# Interface edits to a minibinder against a MafI family immunity protein

The target is a MafI family immunity protein from Actinomycetes.

Target sequence: MGEEVDFRQAQADILALLNESPITSGDVRADVRELVQVGELGLAFDTLCSWIFEDSLAISRHFYERLKVLGDELEEKAAVNRLDELIVE

Starting binder sequence: NRALEILARQRAQRRAQFRRAAQRIENDGGLGKAGKRELKQFHLRQFVPFVRQNQRLTAQVEAEIERLRRLA

Structure prediction before any mutation:
């Protein structure tokens, strides 16, 4: 555990979650991708979670659990915890 | 290296500023969801060009340090 986060894996995980997410806004999706591209993974993840929350978008339990794993790795637990009310499965 | 330390601090300070602005916007009871989205996106679109410039300058400083090390 000499590294805090596997950077390449976290980049891929955020992009996969974005692609599978219920977010439909092209602008929001582009913003998240741009933050990933510049290496601001915490902000990218926070942005993804924030839009799911603010638009009250339904998510599966499986999707939520993936968010939770990554949120723990990126120290963004609060962003994910509030999404538990949006689980429909 | 002092130049690298300054660049890292500038990036951290700007990131903290963005997070504070986003939190203020999210907590603003006078804004609807569309208004919050627009303001957060405005701040984000100011932040990303800053990060790209900061990374470019960091890479330039790192390259200069490596060049000088080879001359010593």
């Amino acid at each position: 555990m000499g590294e805090e986060v596997d950077f390449r894996q976290a980049q891929a995980d955020i992009l996969a979650l974005l692609n599978e997410s219920p977010i439909t806004s092209g602008d929001v999706r582009a913003d998240v991708r741009e933050l990933v591209q510049v290496g601001e993974l915490g902000l990218a993840f926070d942005t993804l979670c924030s839009w799911i929350f603010e638009d009250s978008l339904a998510i599966s339990r499986h999707f939520y659990e993936r968010l939770k794993v990554l949120g723990d790795e990126l120290e963004e637990k609060a962003a994910v915890n509030r999404l538990d009310e949006l689980i429909v499965e | 290296n002092r130049a690298l330390e300054i660049l890292a601090r500038q990036r951290a300070q700007r990131r903290a500023q963005f997070r504070r602005a986003a939190q203020r916007i999210e907590n603003d009871g006078g804004l609807g969801k569309a208004g919050k989205r627009e303001l957060k996106q405005f701040h984000l679109r100011q932040f990303v060009p800053f990060v790209r410039q900061n990374q470019r300058l960091t890479a330039q400083v790192e390259a200069e340090i490596e060049r000088l090390r080879r001359l010593a």

All structures and binding changes here come from a computational model, not from measurement.

## Arg11→Tyr + Arg52→Ile

The starting design is the first template. Arg11, on its first helix, forms a salt bridge with target Glu40 and hydrogen-bonds to the target's Val38 backbone. Arg52, on its second helix, pairs with target Glu34, hydrogen-bonds to Gln37 and rests against Val38.

Against the target, this variant shows a large loss in predicted affinity. It cannot be placed reliably, plausibly because neither replacement offers the target's glutamates a positive charge. The template stays.

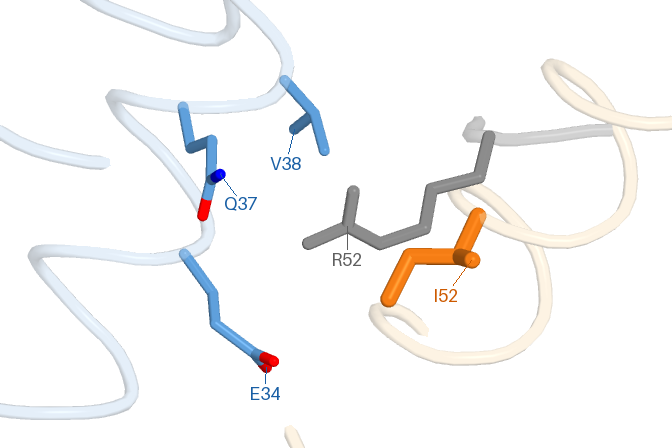
Arg52→Ile beside target Glu34, Gln37 and Val38, with the old side chain gray, the new one orange and target residues blue. These views use one predicted model apiece and draw its polar contacts as dashes; a bond that most other predictions lack is treated as absent in the text.

## Gln41→Lys + Leu44→Arg

On the binder's second helix, Gln41 only grazes target Asp27, Val28 and Asp31, while Leu44 lies against target Asp31 and Leu35.

The pair seems not to matter for predicted binding and is not kept. Lys41 forms a salt bridge with target Asp27, and Arg44 with target Asp31. Losing the hydrophobic contact with target Leu35 may offset these gains.

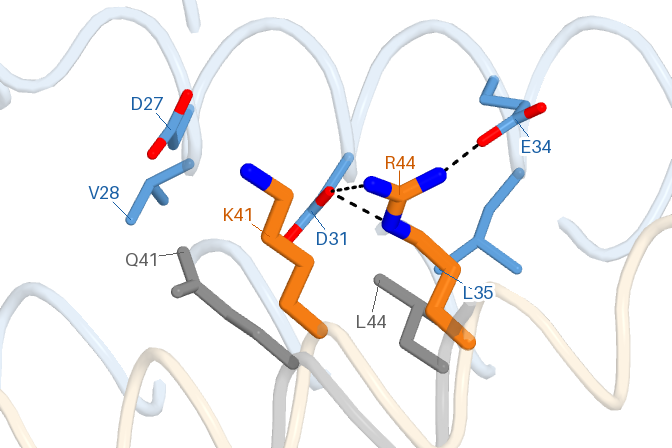
Gln41→Lys and Leu44→Arg with target Asp27, Asp31 and Leu35.

## Arg37→Tyr + Gln55→Trp

On the second helix, binder Arg37 leans on target Trp51 and pairs with Asp55. Binder Gln55 touches target Val38 and hydrogen-bonds to its backbone.

The modelled hold is looser, so the template stands. Tyr37 contacts target Val28 and Trp51 but gives up the salt bridge, and Trp55 retains only the backbone bond. Binder Lys33 gains contact with target Asp55, while binder Arg52 loses its bond to target Gln37. The lost polar interactions probably outweigh the added packing.

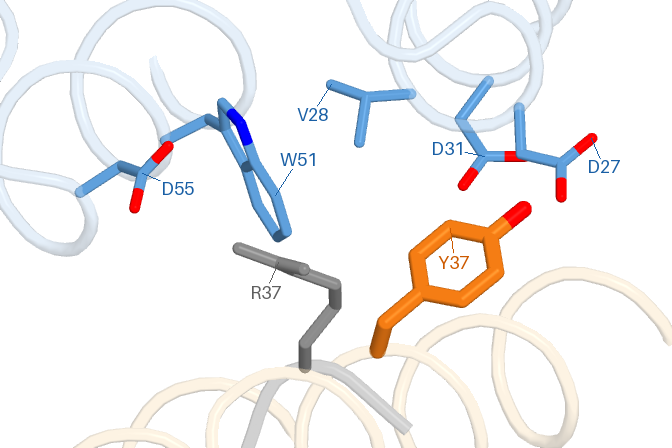
Arg37→Tyr with target Val28, Trp51 and Asp55.

## Arg19→Tyr + Arg52→Phe

Binder Arg19, on the first helix, lies across target Leu43 and forms salt bridges with Asp46 and Glu76. Binder Arg52 engages target Glu34, Gln37 and Val38.

The computed result is a loss in affinity, and the variant is dropped. Tyr19 still meets target Leu43 and Phe52 meets target Glu34 and Val38, but the polar bonds are gone, and binder Arg15 slips off target Leu43. Aromatic packing seems a poor substitute for charge pairing here.

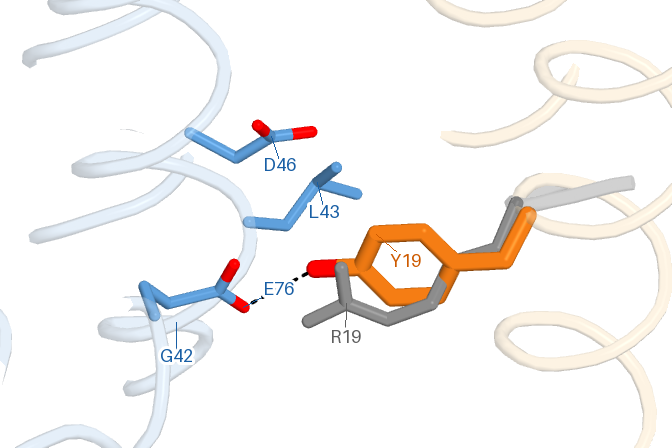
Arg19→Tyr with target Leu43, Asp46 and Glu76.

## Arg37→Phe + Val51→Arg

Binder Arg37 contacts target Trp51 and Asp55. Further along the same helix, Val51 sits against target Val38 and Glu40.

These edits seem to hurt predicted binding badly and are set aside. No dependable complex emerges. Phenylalanine cannot pair with target Asp55, and arginine may be too long for the valine's place, but either edit could be responsible.

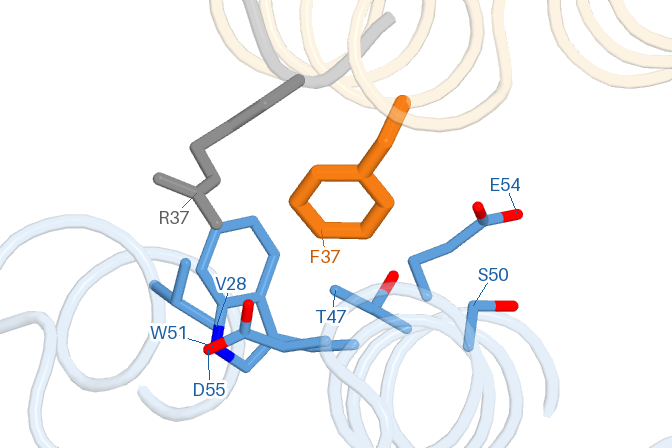
Arg37→Phe with target Val28, Trp51 and Asp55.

## Arg11→Ala + Arg19→Met

Binder Arg11 bonds to target Glu40 and the Val38 backbone, and binder Arg19 reaches target Leu43, Asp46 and Glu76.

The predicted hold becomes far looser, leaving the template in place. Neither Ala11 nor Met19 keeps a consistent contact with the target, which suggests that the first helix relies on one or both arginines for anchoring.

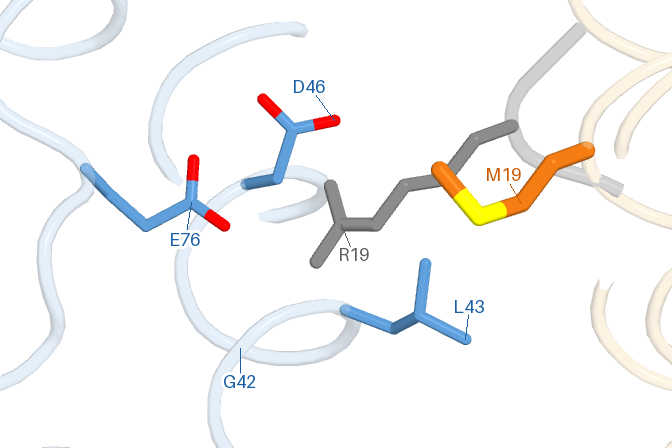
Arg19→Met with target Leu43, Asp46 and Glu76.

## Phe18→Met + Gln41→His

Phe18, on the binder's first helix, rests on target Leu43. Binder Gln41 only brushes target Asp27, Val28 and Asp31.

This variant brings a gain in predicted affinity and becomes the template. Met18 keeps the contact with target Leu43, while His41 lies against target Asp31 and hydrogen-bonds to it. Binder Arg37 picks up target Val28, although binder Arg45 loses its salt bridge to target Asp31 and binder Gln55 its packing against target Val38. The histidine's bond is a plausible cause, but the more flexible methionine may also contribute.

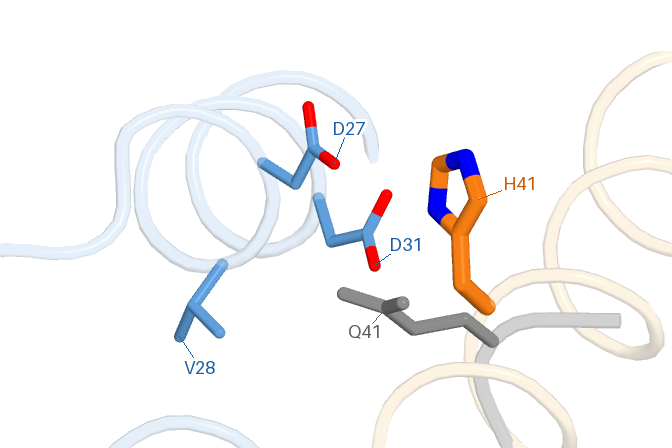
Gln41→His with target Asp27, Val28 and Asp31.

## Lys36→Glu + Arg52→Ile

Binder Lys36, on the second helix, just reaches target Glu54. Binder Arg52 holds target Glu34, Gln37 and Val38.

In the model, the pair appears to harm binding severely, and it is discarded. With no trustworthy placement, the reasons are inferred: Glu36 may repel target Glu54, and Ile52 cannot reproduce arginine's polar bonds.

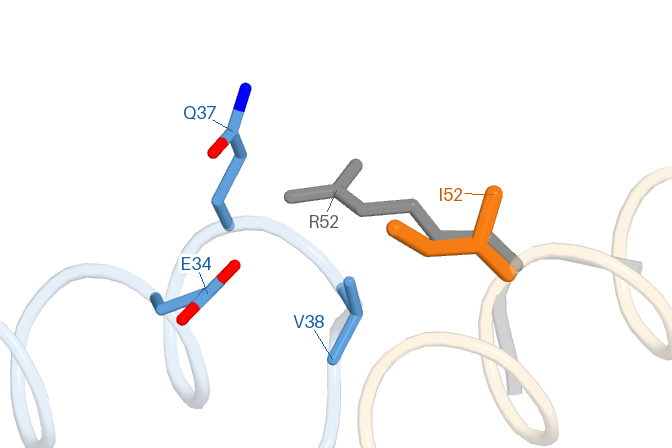
Arg52→Ile, overlaid on the earlier design's pose, with target Glu34, Gln37 and Val38.

## Arg15→Lys + Phe47→Met

Binder Arg15, on the first helix, pairs with target Glu40 and lies along it and Leu43. From the second helix, binder Phe47 covers target Leu35, Glu40 and Leu43.

The expected hold is much looser, and the template is unchanged. The variant's position on the target is uncertain. Lysine keeps the charge but lacks arginine's broad hydrogen-bonding group, and methionine lacks phenylalanine's flat ring, so this patch may depend on side-chain shape.

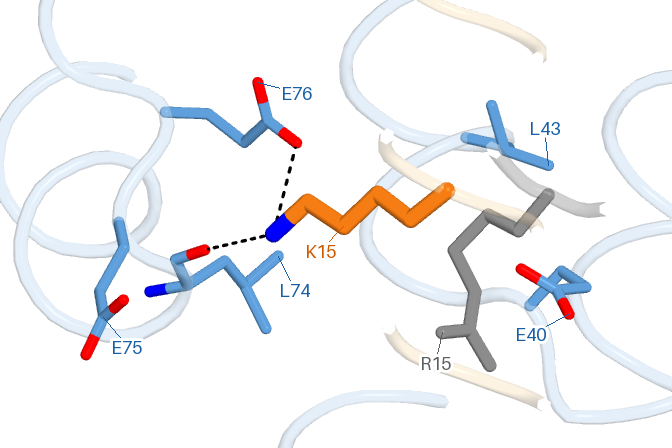
Arg15→Lys with target Glu40, Leu43 and Glu76.

## His41→Glu + Gln55→Ile

Binder His41 touches and hydrogen-bonds to target Asp31, while binder Gln55 bonds to the target's Val38 backbone.

The variant registers a loss in computed affinity and is not carried forward. Glu41 puts a negative charge near target Asp27 and Asp31, and Ile55 trades the backbone bond for packing against target Val38. Binder Arg37 also loses target Val28. Repulsion is a likely cost, possibly alongside the missing hydrogen bonds.

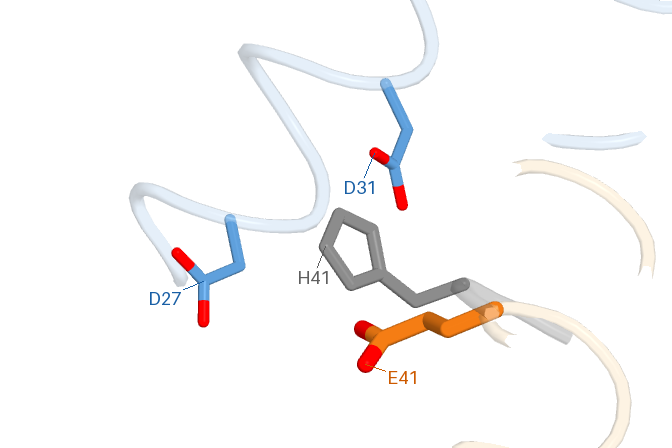
His41→Glu with target Asp27 and Asp31.

## Lys40→Trp + Val51→Arg

Binder Lys40, on the second helix, lies against target Trp51 and pairs with Glu54. Binder Val51 meets target Val38 and Glu40.

The edits seem to hurt modelled binding greatly, so the template remains. No reliable arrangement is found. Val51→Arg has now appeared in two large losses, which casts suspicion on it without isolating it.

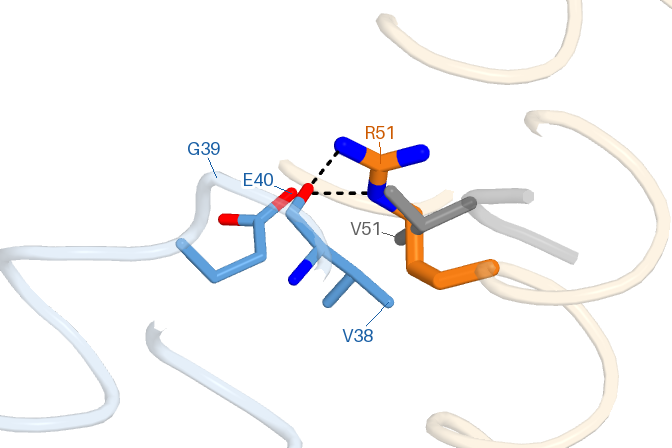
Val51→Arg with target Val38, Gly39 and Glu40.

## Glu26→Lys + Leu44→Thr

Binder Glu26, on the first helix, hydrogen-bonds to target Ser50 and pairs with Arg82, but sits near the like charge of target Glu54. Binder Leu44 contacts target Asp31 and Leu35.

The predicted hold is tighter, and this variant becomes the template. Lys26 has no stable partner, while Thr44 keeps the leucine's contacts. Binder Lys33 gains a hydrogen bond to the target's Glu54 backbone, and binder His41 now also touches target Asp27. Relief of repulsion may explain the gain, though a small polar threonine could also suit target Asp31.

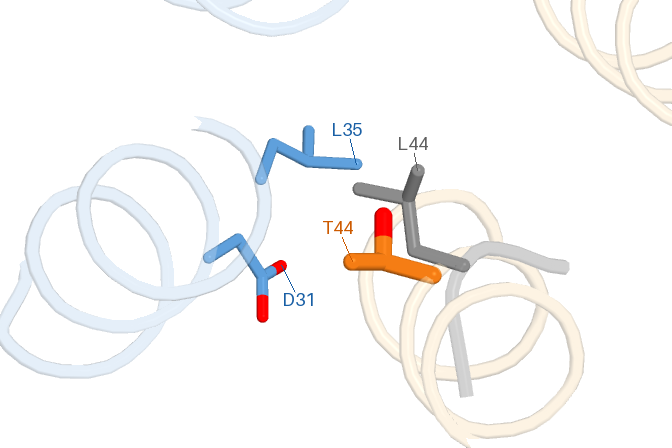
Leu44→Thr with target Asp31 and Leu35.

## Arg15→Tyr + Lys33→Tyr

Binder Arg15 pairs with target Glu40 and touches Leu43. Early in the second helix, binder Lys33 bonds to the target's Glu54 backbone.

The prediction is a large loss in affinity, and neither edit is kept. The model cannot settle on a complex. Exchanging flexible, positive side chains for neutral rings probably suits this acidic surface poorly.

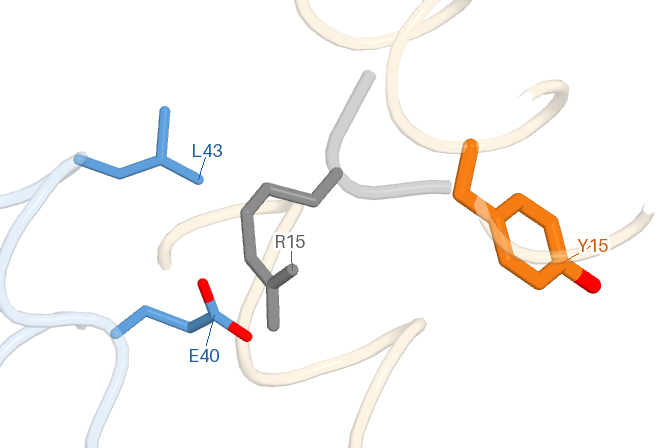
Arg15→Tyr, overlaid on the earlier design's pose, with target Glu40 and Leu43.

## Lys36→Pro + Gln55→Met

In this template, binder Lys36 forms a salt bridge with target Glu54, and binder Gln55 bonds to the target's Val38 backbone.

The pair looks very harmful to predicted binding and is dropped. New contacts cannot be assigned with confidence. Proline removes the charge and may distort the second helix, while methionine lacks glutamine's hydrogen-bond donor.

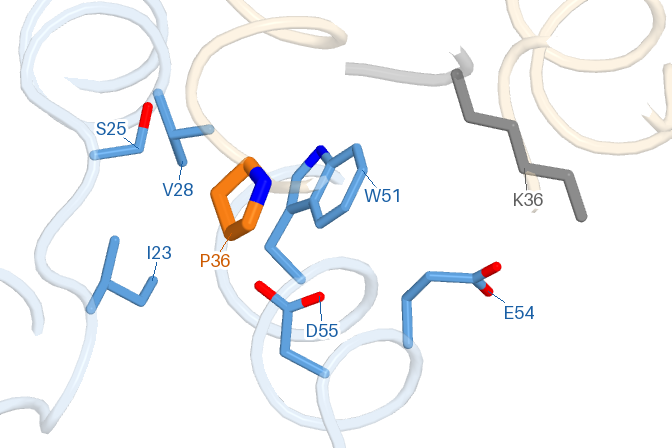
Lys36→Pro, overlaid on the earlier design's pose, with target Trp51, Glu54 and Asp55.

## Val48→Tyr + Arg52→Glu

Binder Val48 rests against target Glu34. A helical turn away, binder Arg52 pairs with that glutamate and touches target Val38.

The computed hold is far looser, so the template stays. No convincing binding geometry results. Glu52 would probably repel target Glu34, and the bulky Tyr48 may crowd the same spot.

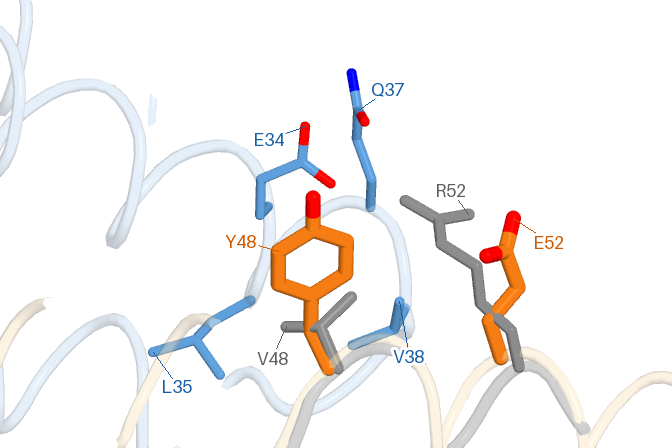
Val48→Tyr and Arg52→Glu with target Glu34, Leu35, Gln37 and Val38.

## Arg11→Gln + His41→Asn

Binder Arg11 engages target Glu40 and the Val38 backbone. Binder His41 lies against target Asp27 and Asp31, hydrogen-bonding to the latter.

This variant shows a large drop in modelled affinity and is set aside. Gln11 manages only a hydrogen bond to target Glu40, and Asn41 scarcely reaches the target. Binder Arg45 gains a salt bridge with target Asp27, while binder Lys40 leaves target Trp51. The amides seem too small to replace what arginine and histidine provide, and Gln11 also lacks the charge.

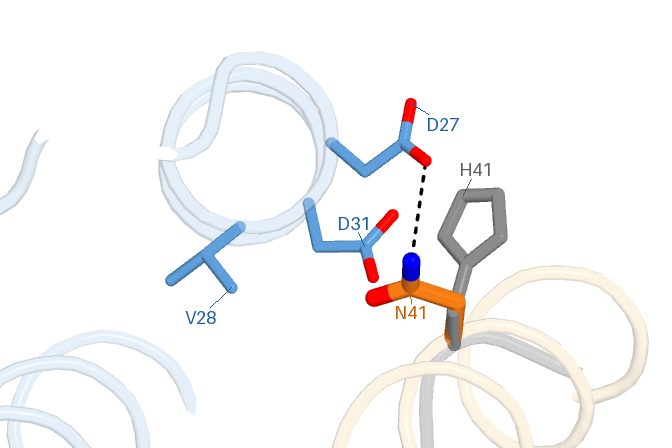
His41→Asn with target Asp27, Val28 and Asp31.

## Arg11→Met + Arg19→Leu

Binder Arg11 bonds to target Val38 and Glu40, while binder Arg19 touches target Leu43 and pairs with Glu76.

The edits appear to weaken predicted binding sharply and are not adopted. The binder finds no well-defined position. As with alanine and methionine earlier, nonpolar side chains at these sites apparently cannot make up for the salt bridges.

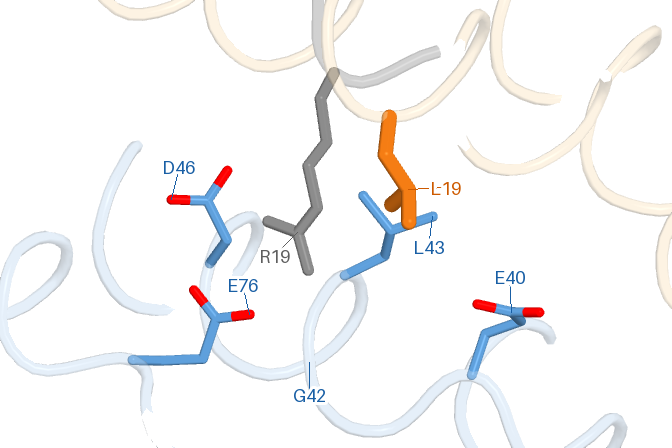
Arg19→Leu, overlaid on the earlier design's pose, with target Leu43, Asp46 and Glu76.

## Ala22→Val + Lys40→Trp

Binder Ala22, on the first helix, makes no lasting contact with the target. Binder Lys40 leans on target Trp51, with no salt bridge in this template.

The modelled hold is tighter, and the variant becomes the template. Trp40 spreads over target Thr47, Ser50 and Trp51, whereas Val22 only skims target Asp46. Binder Lys26 now pairs with target Asp46, binder Lys36 meets target Trp51, and binder Val48 reaches target Leu35, though binder Arg15 loses target Leu43.

The broad indole ring is a likely contributor, but Val22 may help too. Since tryptophan can fit here, Val51→Arg becomes the stronger suspect in the earlier Lys40→Trp variant, although the templates differ.

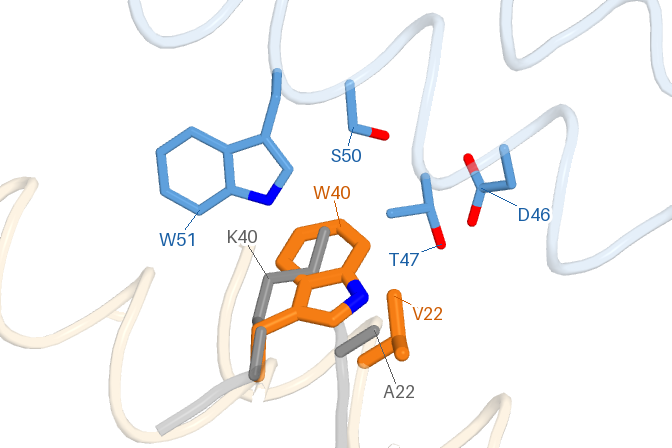
Ala22→Val and Lys40→Trp with target Asp46, Thr47, Ser50 and Trp51.

## Phe18→Met + Ala22→Val + Glu26→Lys + Lys40→Trp + Gln41→His + Leu44→Thr

The design carrying these edits is the best overall. It is predicted to bind far better than the starting design, and its interface is modelled with confidence.

Final binder sequence: NRALEILARQRAQRRAQMRRAVQRIKNDGGLGKAGKRELWHFHTRQFVPFVRQNQRLTAQVEAEIERLRRLA

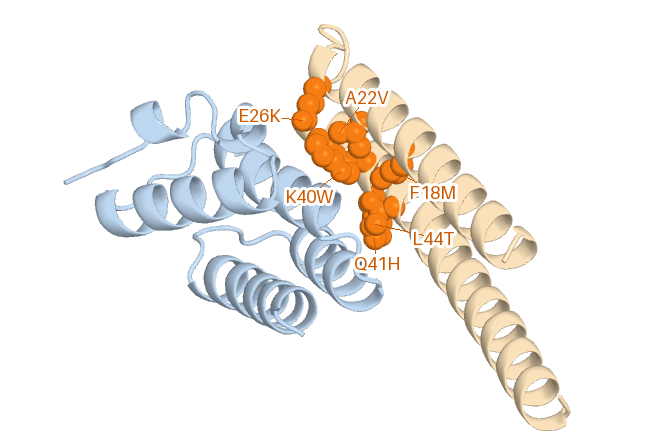
The final complex, with the target pale blue, the binder pale orange and side chains that differ from the start as orange spheres.

## What this target wants from a binder

The predictions favor positive side chains facing the target's acidic residues: binder Arg11 and Arg15 at target Glu40, Arg19 at target Glu76, Lys26 at target Asp46, Arg37 at target Asp55 and Arg52 at target Glu34. Hydrogen bonds supplement these, from binder His41 to target Asp31 and from binder Arg11, Lys33 and Gln55 to the target's backbone.

They also favor packing residues sized to each site. The binder has a large aromatic Trp40 beside target Trp51, Phe47 over target Leu35 and Leu43, and hydrophobic Met18 on target Leu43. Its compact Thr44, Val48 and Val51 follow the target from Asp31 to Glu40.

The predictions argue against replacing the interface arginines, placing acids at binder positions 36, 41 or 52, putting arginine at 51, or introducing proline into the second helix. Extra salt bridges may bring nothing if they cost packing. Because every variant pairs two edits, these preferences are better supported as a pattern than at any single position.